Q: What is the target, and where is the site?

A: It is elongation factor 1-beta from a Thermoplasmatales archaeon, possibly a single domain of it. The site spans strands, adjoining loops and part of a helix. All structures and binding changes here are computed predictions, not laboratory measurements.

Q: The target sequence is: MGKVAIKFKLMPSDVSLNLESIKEQADKIMPHYAKIVKKEISPVAFGLKALFLTVVMPDQSPDEIVEKLEKIEGIESVTVEEVGLI

The starting binder, a nanobody, is: QVQLQESGGGLVQAGGSLRLSCAASGRTSNILAVGWFRQAPGKEREFVAAILWKSGSTKYVDSVKGRFTISRDNSKNTVYLEMNSLKPEDTAVYYCGALALVVLPDGRRVLTIYWGQGTQVTVSS

Predicted starting complex, target first:
């Protein structure tokens, strides 16, 4: 019954995207078995910012969450940055 | 794998103009953004301008706004940097960089930067 903390990195498709509004959408699409425990907007490469989400969930594939996050309007890519047991 | 080839550098008088080109080849469908960076002697490589591959939205460092324009040829995998009103402080090696989504052999999806070899821009007073 282990749980994991997974950090997702969401890259915008447009530099003008309001990443603060994406935080709210991420909560709405999150499956019932997963909980966002941290949301952080930070500079990355190419003059861009990314939204980082730390999610606590069962020790299983993050693929469903990636697929849901990729469907948020304005998000170009979603990658998994870190995985940690808790 | 993405290969980048820069061209268009050279020597120009202050106030002059140059147009840099960056031709991308290989797995270009995985590119998210292409940008220009520059490195003057003794300094770290710094961001200059970027264009997002699908949306075409652009970002510039403040010191080049109004003077430099990044653009993309829609029919080619080529990105341009039009540099106008050049100043001696713009002297540097200019690098093209591509931010790409790569799937590693173990299945992980990572963002990686591919670099060109650079082209020298020298602005004389």
């Amino acid at each position: 019954m282990g749980k994991v903390a997974i950090k997702f990195k969401l890259m915008p498709s447009d530099v003008s995207l309001n990443l603060e509004s994406i935080k709210e959408q991420a909560d709405k699409i999150m499956p019932h078995y997963a909980k966002i425990v941290k949301k952080e907007i930070s500079p990355v490469a190419f003059g861009l910012k990314a939204l980082f989400l730390t999610v606590v969930m069962p020790d299983q594939s993050p693929d469903e969450i990636v697929e849901k996050l990729e469907k948020i309007e304005g998000i170009e890519s979603v990658t998994v940055e870190e995985v940690g047991l808790i | 794998q993405v290969q980048l080839q820069e061209s268009g550098g050279g020597l120009v008088q202050a106030g002059g103009s140059l147009r840099l080109s960056c031709a991308a080849s290989g797995r270009t469908s995985n590119i998210l953004a292409v940008g220009w960076f520059r490195q003057a002697p003794g300094k770290e490589r710094e961001f200059v301008a970027a264009i997002l591959w699908k949306s075409g939205s652009t970002k510039y460092v403040d010191s080049v706004k109004g003077r430099f324009t990044i653009s993309r040829d829609n029919s080619k995998n080529t990105v341009y940097l039009e540099m106008n009103s050049l100043k001696p402080e713009d002297t540097a090696v200019y690098y093209c960089g591509a931010l790409a989504l790569v799937v590693l052999p173990d299945g992980r999806r990572v963002l990686t930067i591919y670099w060109g070899q650079g082209t020298q821009v020298t602005v004389s007073s």

With each chain numbered sequentially, what does the binder's K59N substitution do?

A: Lys59 in CDR2 rests against target Gly47. With Asn, predicted binding is stronger, and this variant becomes the parent sequence. Asn59 contacts target Val15 and hydrogen-bonds to the Gly47 backbone, which may suit a short amide.

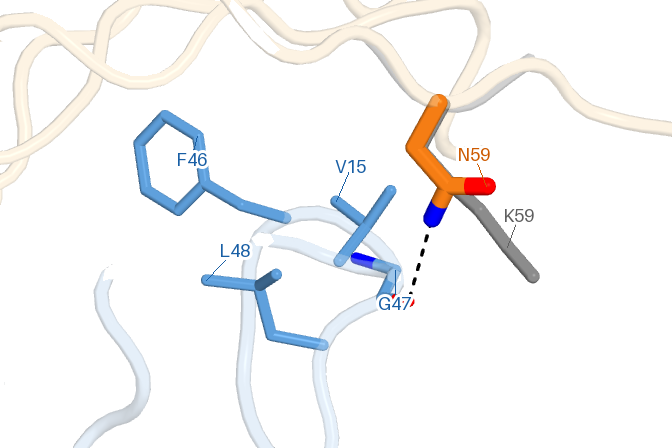
K59N near target Val15 and Gly47, with the old side chain gray, the new one orange and target residues blue. Only one of the repeated predictions is pictured each time, with dashes for its possible hydrogen bonds; the text counts only contacts that most of the models share.

Q: What about A33F/L52N/G97I?

A: Ala33 in CDR1 and Gly97 in CDR3 graze target Phe46, while Leu52 in CDR2 lies against target Ser13, Asp14 and Leu48. Computed binding goes down, so the parent stays. Phe33 and Ile97 pack against Phe46, and Asn52 hydrogen-bonds to target Ser13 and Glu76. However, binder Lys54 loses its salt bridge to Glu76, and binder Ser55 and Ser57 lose their backbone hydrogen bonds to the target. That disruption may outweigh the gains.

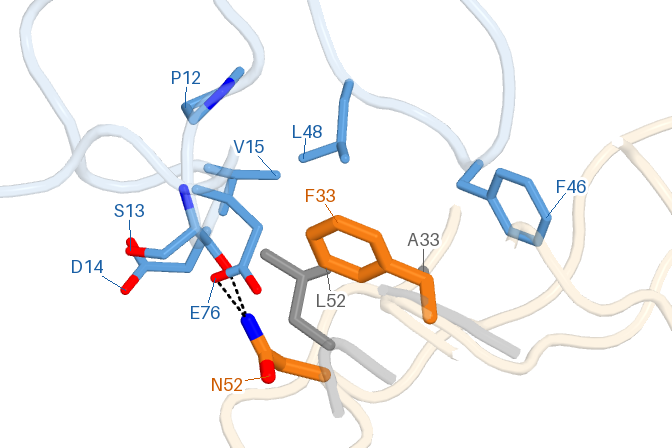
L52N and A33F beside target Ser13, Phe46, Leu48 and Glu76.

Q: And L52N/G97S/A98P?

A: Leu52 has those same contacts, and Gly97 and Ala98 only brush target Phe46. Predicted binding is much weaker, with no reliable placement of the binder. Lost hydrophobic packing or a proline-constrained CDR3 could be responsible, but their effects cannot be separated.

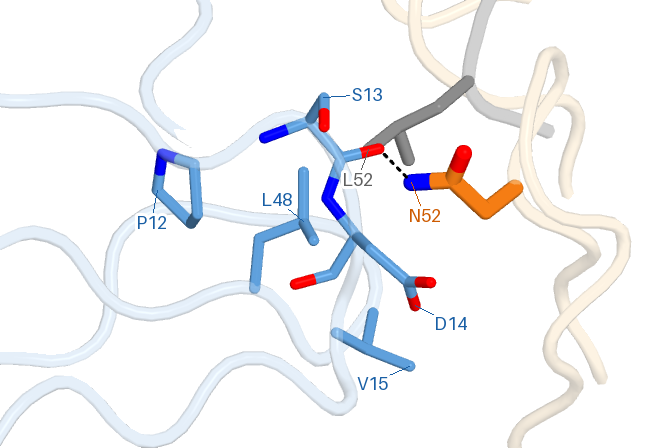
L52N beside target Ser13, Asp14 and Leu48.

Q: How does L32K fare?

A: Leu32 in CDR1 leans on target Glu76. The modelled interface deteriorates sharply. Lys32 forms a salt bridge with Glu76, but binder Lys54 loses its own, suggesting that the lysines compete for the same partner.

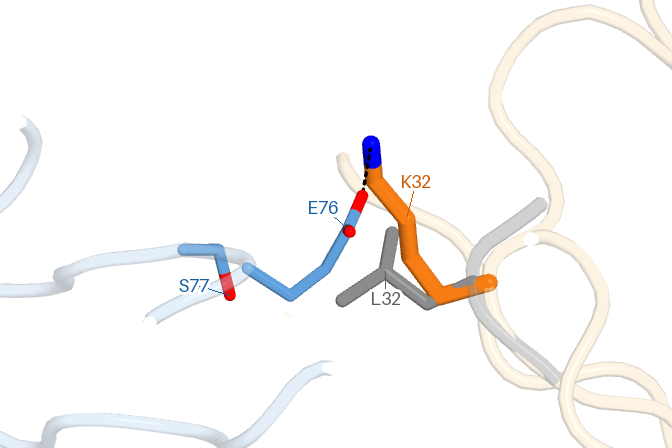
L32K beside target Glu76 and Ser77.

Q: What happens with G35M?

A: Gly35, at the end of CDR1, makes slight contact with target Phe46. Computed binding drops steeply, and the complex cannot be modelled with confidence. A long side chain may take up space that Phe46 needs.

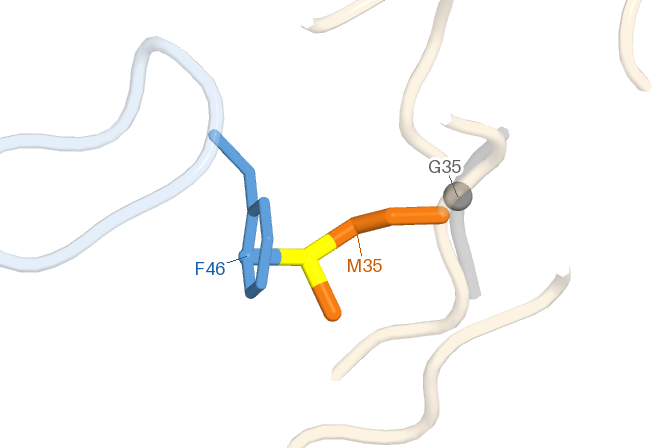
G35M beside target Phe46.

Q: What does N59Q do?

A: Asn59 touches target Val15 and hydrogen-bonds to the target's Gly47 backbone. Predicted binding is essentially unchanged, and Asn stays. Gln59 keeps the hydrogen bond and packs against Gly47 instead, so either amide seems to fit.

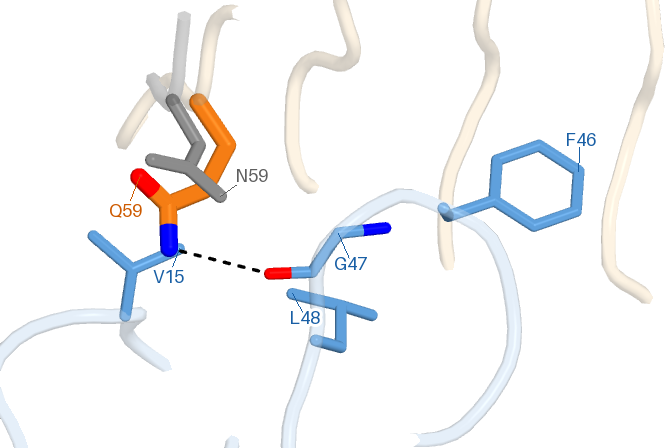
N59Q near target Val15 and Gly47.

Q: And S55N/S57V/L111Y?

A: In CDR2, Ser55 hydrogen-bonds to the backbone of target Ser13, and Ser57 to that of Val15 while touching Asp14. Leu111 in CDR3 covers target Lys9 and Met11. Predicted binding is greatly reduced, and no dependable binding geometry emerges. Valine cannot replace a hydroxyl's hydrogen bond, and tyrosine adds bulk, though neither is tested alone.

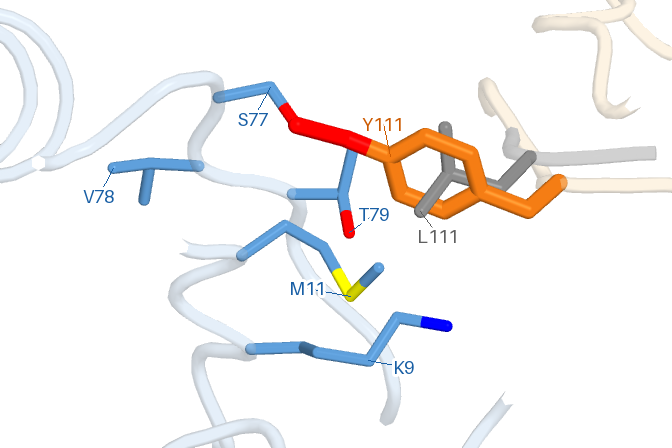
L111Y near target Lys9, Met11 and Thr79.

Q: What about I113T?

A: Ile113 in CDR3 sits against target Phe46. The modelled interface improves, and the substitution joins the parent sequence. The smaller, more polar Thr113 still packs against Phe46, so the contacts do not explain the gain.

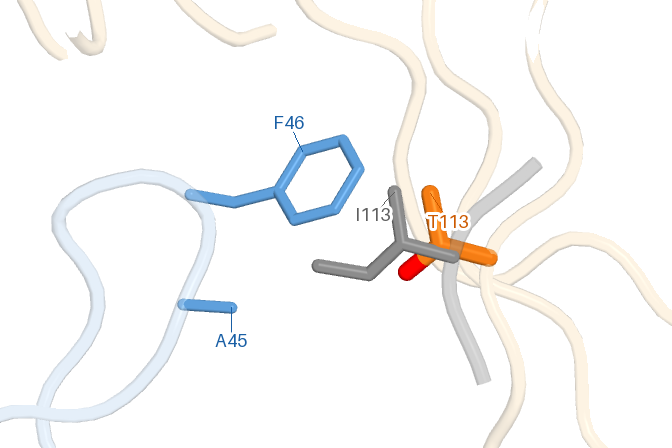
I113T beside target Ala45 and Phe46.

Q: What does L32I do?

A: Leu32 rests on target Glu76. Computed binding stays about level, and Leu is retained. Ile32 makes the same contact, as might be expected of a similarly sized, uncharged side chain.

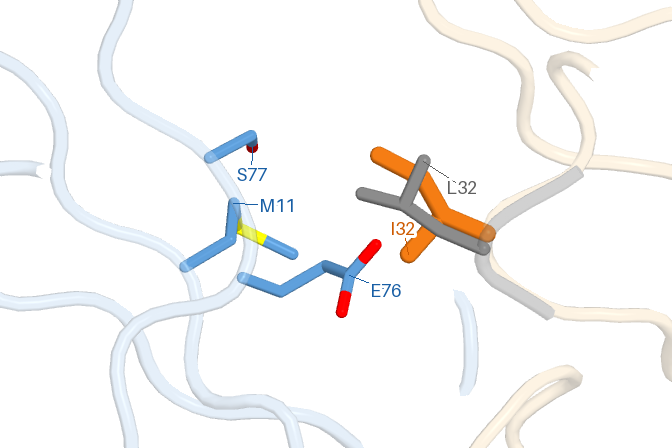
L32I near target Met11, Glu76 and Ser77.

Q: How does A33V/L52M/S55R fare?

A: Ala33 grazes target Phe46, and Leu52 contacts target Ser13, Asp14, Val15 and Leu48. Ser55 touches Asp14 and hydrogen-bonds to the Ser13 backbone. Predicted binding is improved, and all three substitutions are carried forward.

Val33 packs against Phe46 and Leu48, and Met52 keeps leucine's contacts except Asp14. Arg55 lies against Ser13 without the hydrogen bond, while binder Leu32 now reaches target Met11. Fuller hydrophobic packing is a plausible reason, but the credit belongs to the combination.

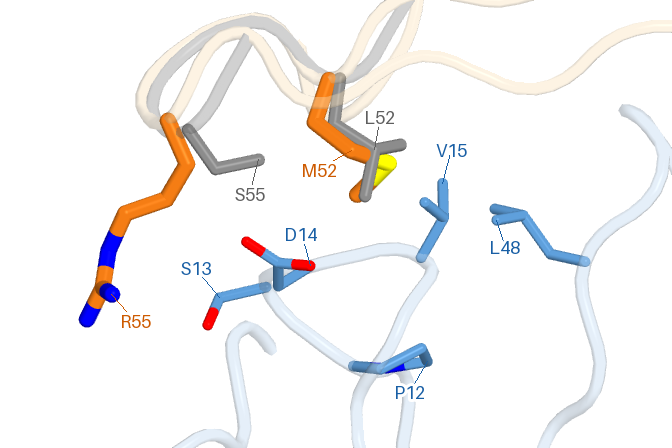
L52M and S55R beside target Ser13, Asp14, Val15 and Leu48.

Q: And L101F?

A: Leu101 in CDR3 only skims target Thr79. Predicted binding is far weaker. Phe101 finds no stable contact with the target, and binder Leu111 loses its contact with target Lys9. The ring may disturb how CDR3 sits.

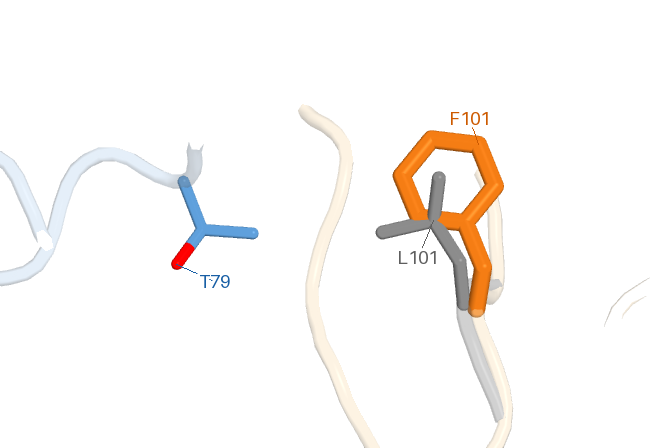
L101F near target Thr79.

Q: What happens with V33F?

A: Val33 nestles against target Phe46 and Leu48. The modelled interface deteriorates markedly. Phe33 keeps both contacts, but binder Met52 shifts from target Val15 and Leu48 toward Glu76, and binder Leu32 loses target Met11. The ring probably crowds its neighbours, which also fits the earlier variant containing Phe33.

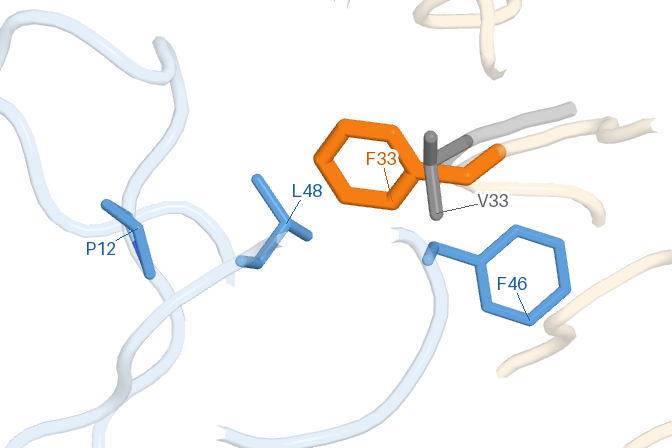
V33F beside target Pro12, Phe46 and Leu48.

Q: What about V110I?

A: Val110 in CDR3 has marginal contact with target Thr79. Predicted binding hardly changes, so Val stays. Ile110 is just as peripheral, and its extra carbon apparently finds little to pack against.

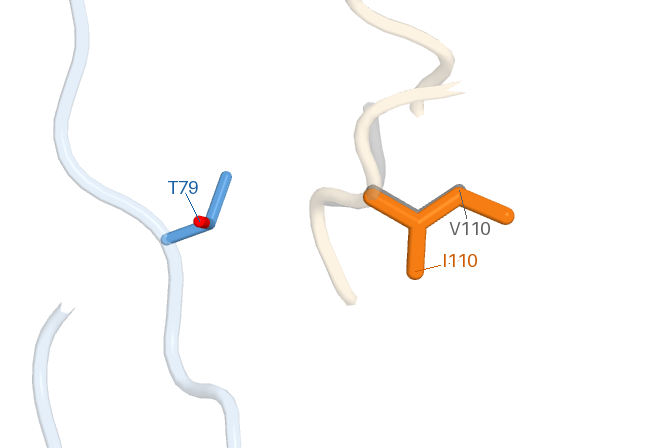
V110I near target Thr79.

Q: What does L99I/R109L/L111F do?

A: All lie in CDR3: Leu99 contacts target Phe46, Arg109 forms a salt bridge with target Glu70, and Leu111 covers target Lys9 and Met11. Computed binding goes down substantially. Ile99 and Phe111 retain their contacts, Phe111 adds target Thr79, and binder Arg55 gains a hydrogen bond to target Ser13. Leu109, however, merely brushes Thr79. The missing salt bridge is a likely contributor, though the changed shapes may matter too.

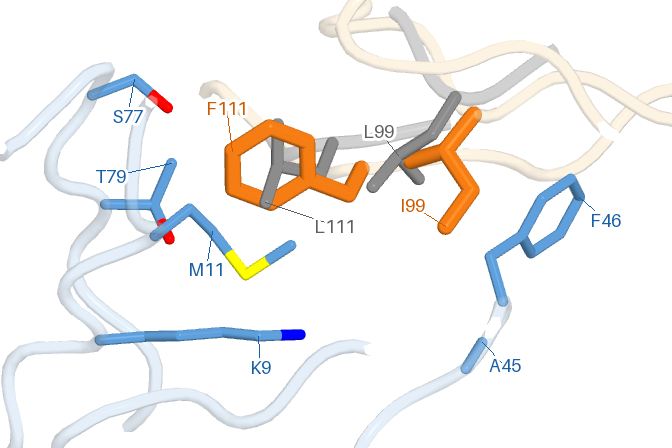
L111F and L99I near target Lys9, Met11, Phe46 and Thr79.

Q: And N59K, restoring the starting residue?

A: Asn59 still contacts target Val15 and hydrogen-bonds to the target's Gly47 backbone. Predicted binding is about the same, and Asn is kept. Lys59 only grazes those residues, with no hydrogen bond. Asparagine's earlier advantage therefore seems to depend on the surrounding sequence.

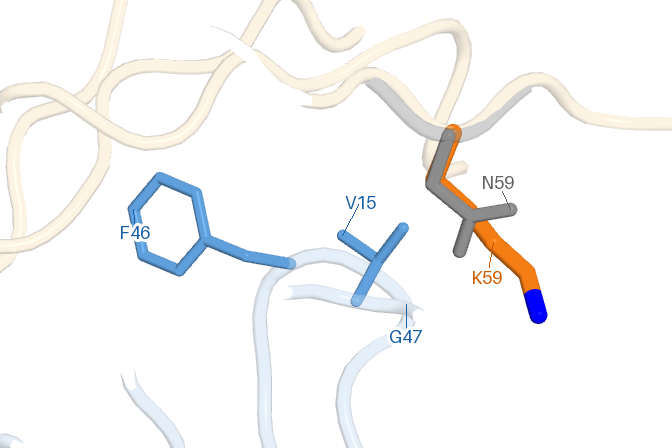
N59K near target Val15, Phe46 and Gly47.

Q: How does V34I/S57K/R109Q fare?

A: Val34 in CDR1 skims target Phe46, Ser57 hydrogen-bonds to the target's Val15 backbone, and Arg109 pairs with target Glu70. Predicted binding is sharply reduced. Ile34 remains marginal, Lys57 lies against target Asp14, and Gln109 just reaches target Thr79. Binder Leu32 also loses target Met11. The hydrogen bond and salt bridge are both gone, and either loss could contribute.

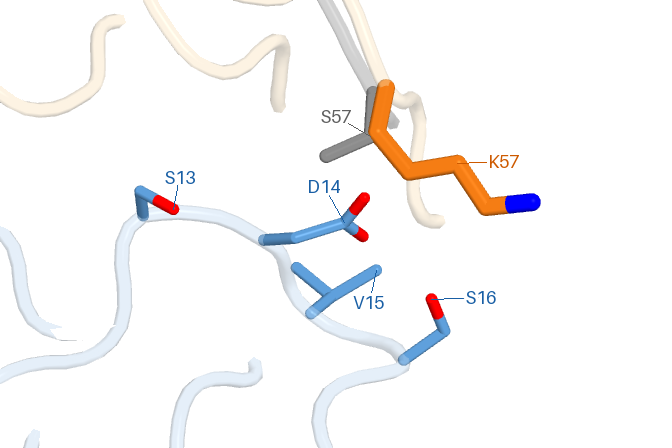
S57K beside target Ser13, Asp14, Val15 and Ser16.

Q: Which design is best overall?

A: The one carrying A33V/L52M/S55R/K59N/I113T. Its predicted binding is much stronger than that of the starting nanobody, and its interface is modelled with confidence.

Its sequence is: QVQLQESGGGLVQAGGSLRLSCAASGRTSNILVVGWFRQAPGKEREFVAAIMWKRGSTNYVDSVKGRFTISRDNSKNTVYLEMNSLKPEDTAVYYCGALALVVLPDGRRVLTTYWGQGTQVTVSS

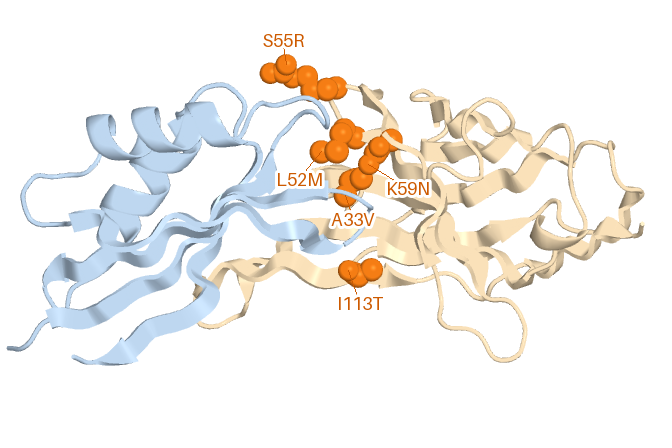
The final complex, with the target pale blue, the binder pale orange and side chains that differ from the start shown as orange spheres.

Q: What does this target want from a binder?

A: The predictions favor a close-fitting, largely hydrophobic cradle for target Phe46, formed by binder Val33, Ala50, Leu99, Thr113 and the framework residues Phe37 and Phe47. Position 35 does better as glycine than methionine, and 113 as threonine than isoleucine. Nearby, moderately sized hydrophobic side chains appear to fit: binder Met52 against target Val15 and Leu48, Leu or Ile at binder 32 against Glu76, and binder Leu111 over Lys9 and Met11.

Around this packing, the best model keeps salt bridges from binder Lys54 to target Glu76 and from binder Arg109 to target Glu70, plus a hydrogen bond from binder Ser57 to the target's Val15 backbone. Binder position 59 is more tolerant, accepting either amide and, in the final sequence, lysine.

The predictions disfavor phenylalanine at binder 33 or 101, methionine at 35 and a competing lysine at 32. Every variant with Asn52, or without Ser57 or Arg109, also fares worse, although each carries other substitutions. Overall, the predictions favor modest changes that preserve neighbouring contacts over new contacts that displace them.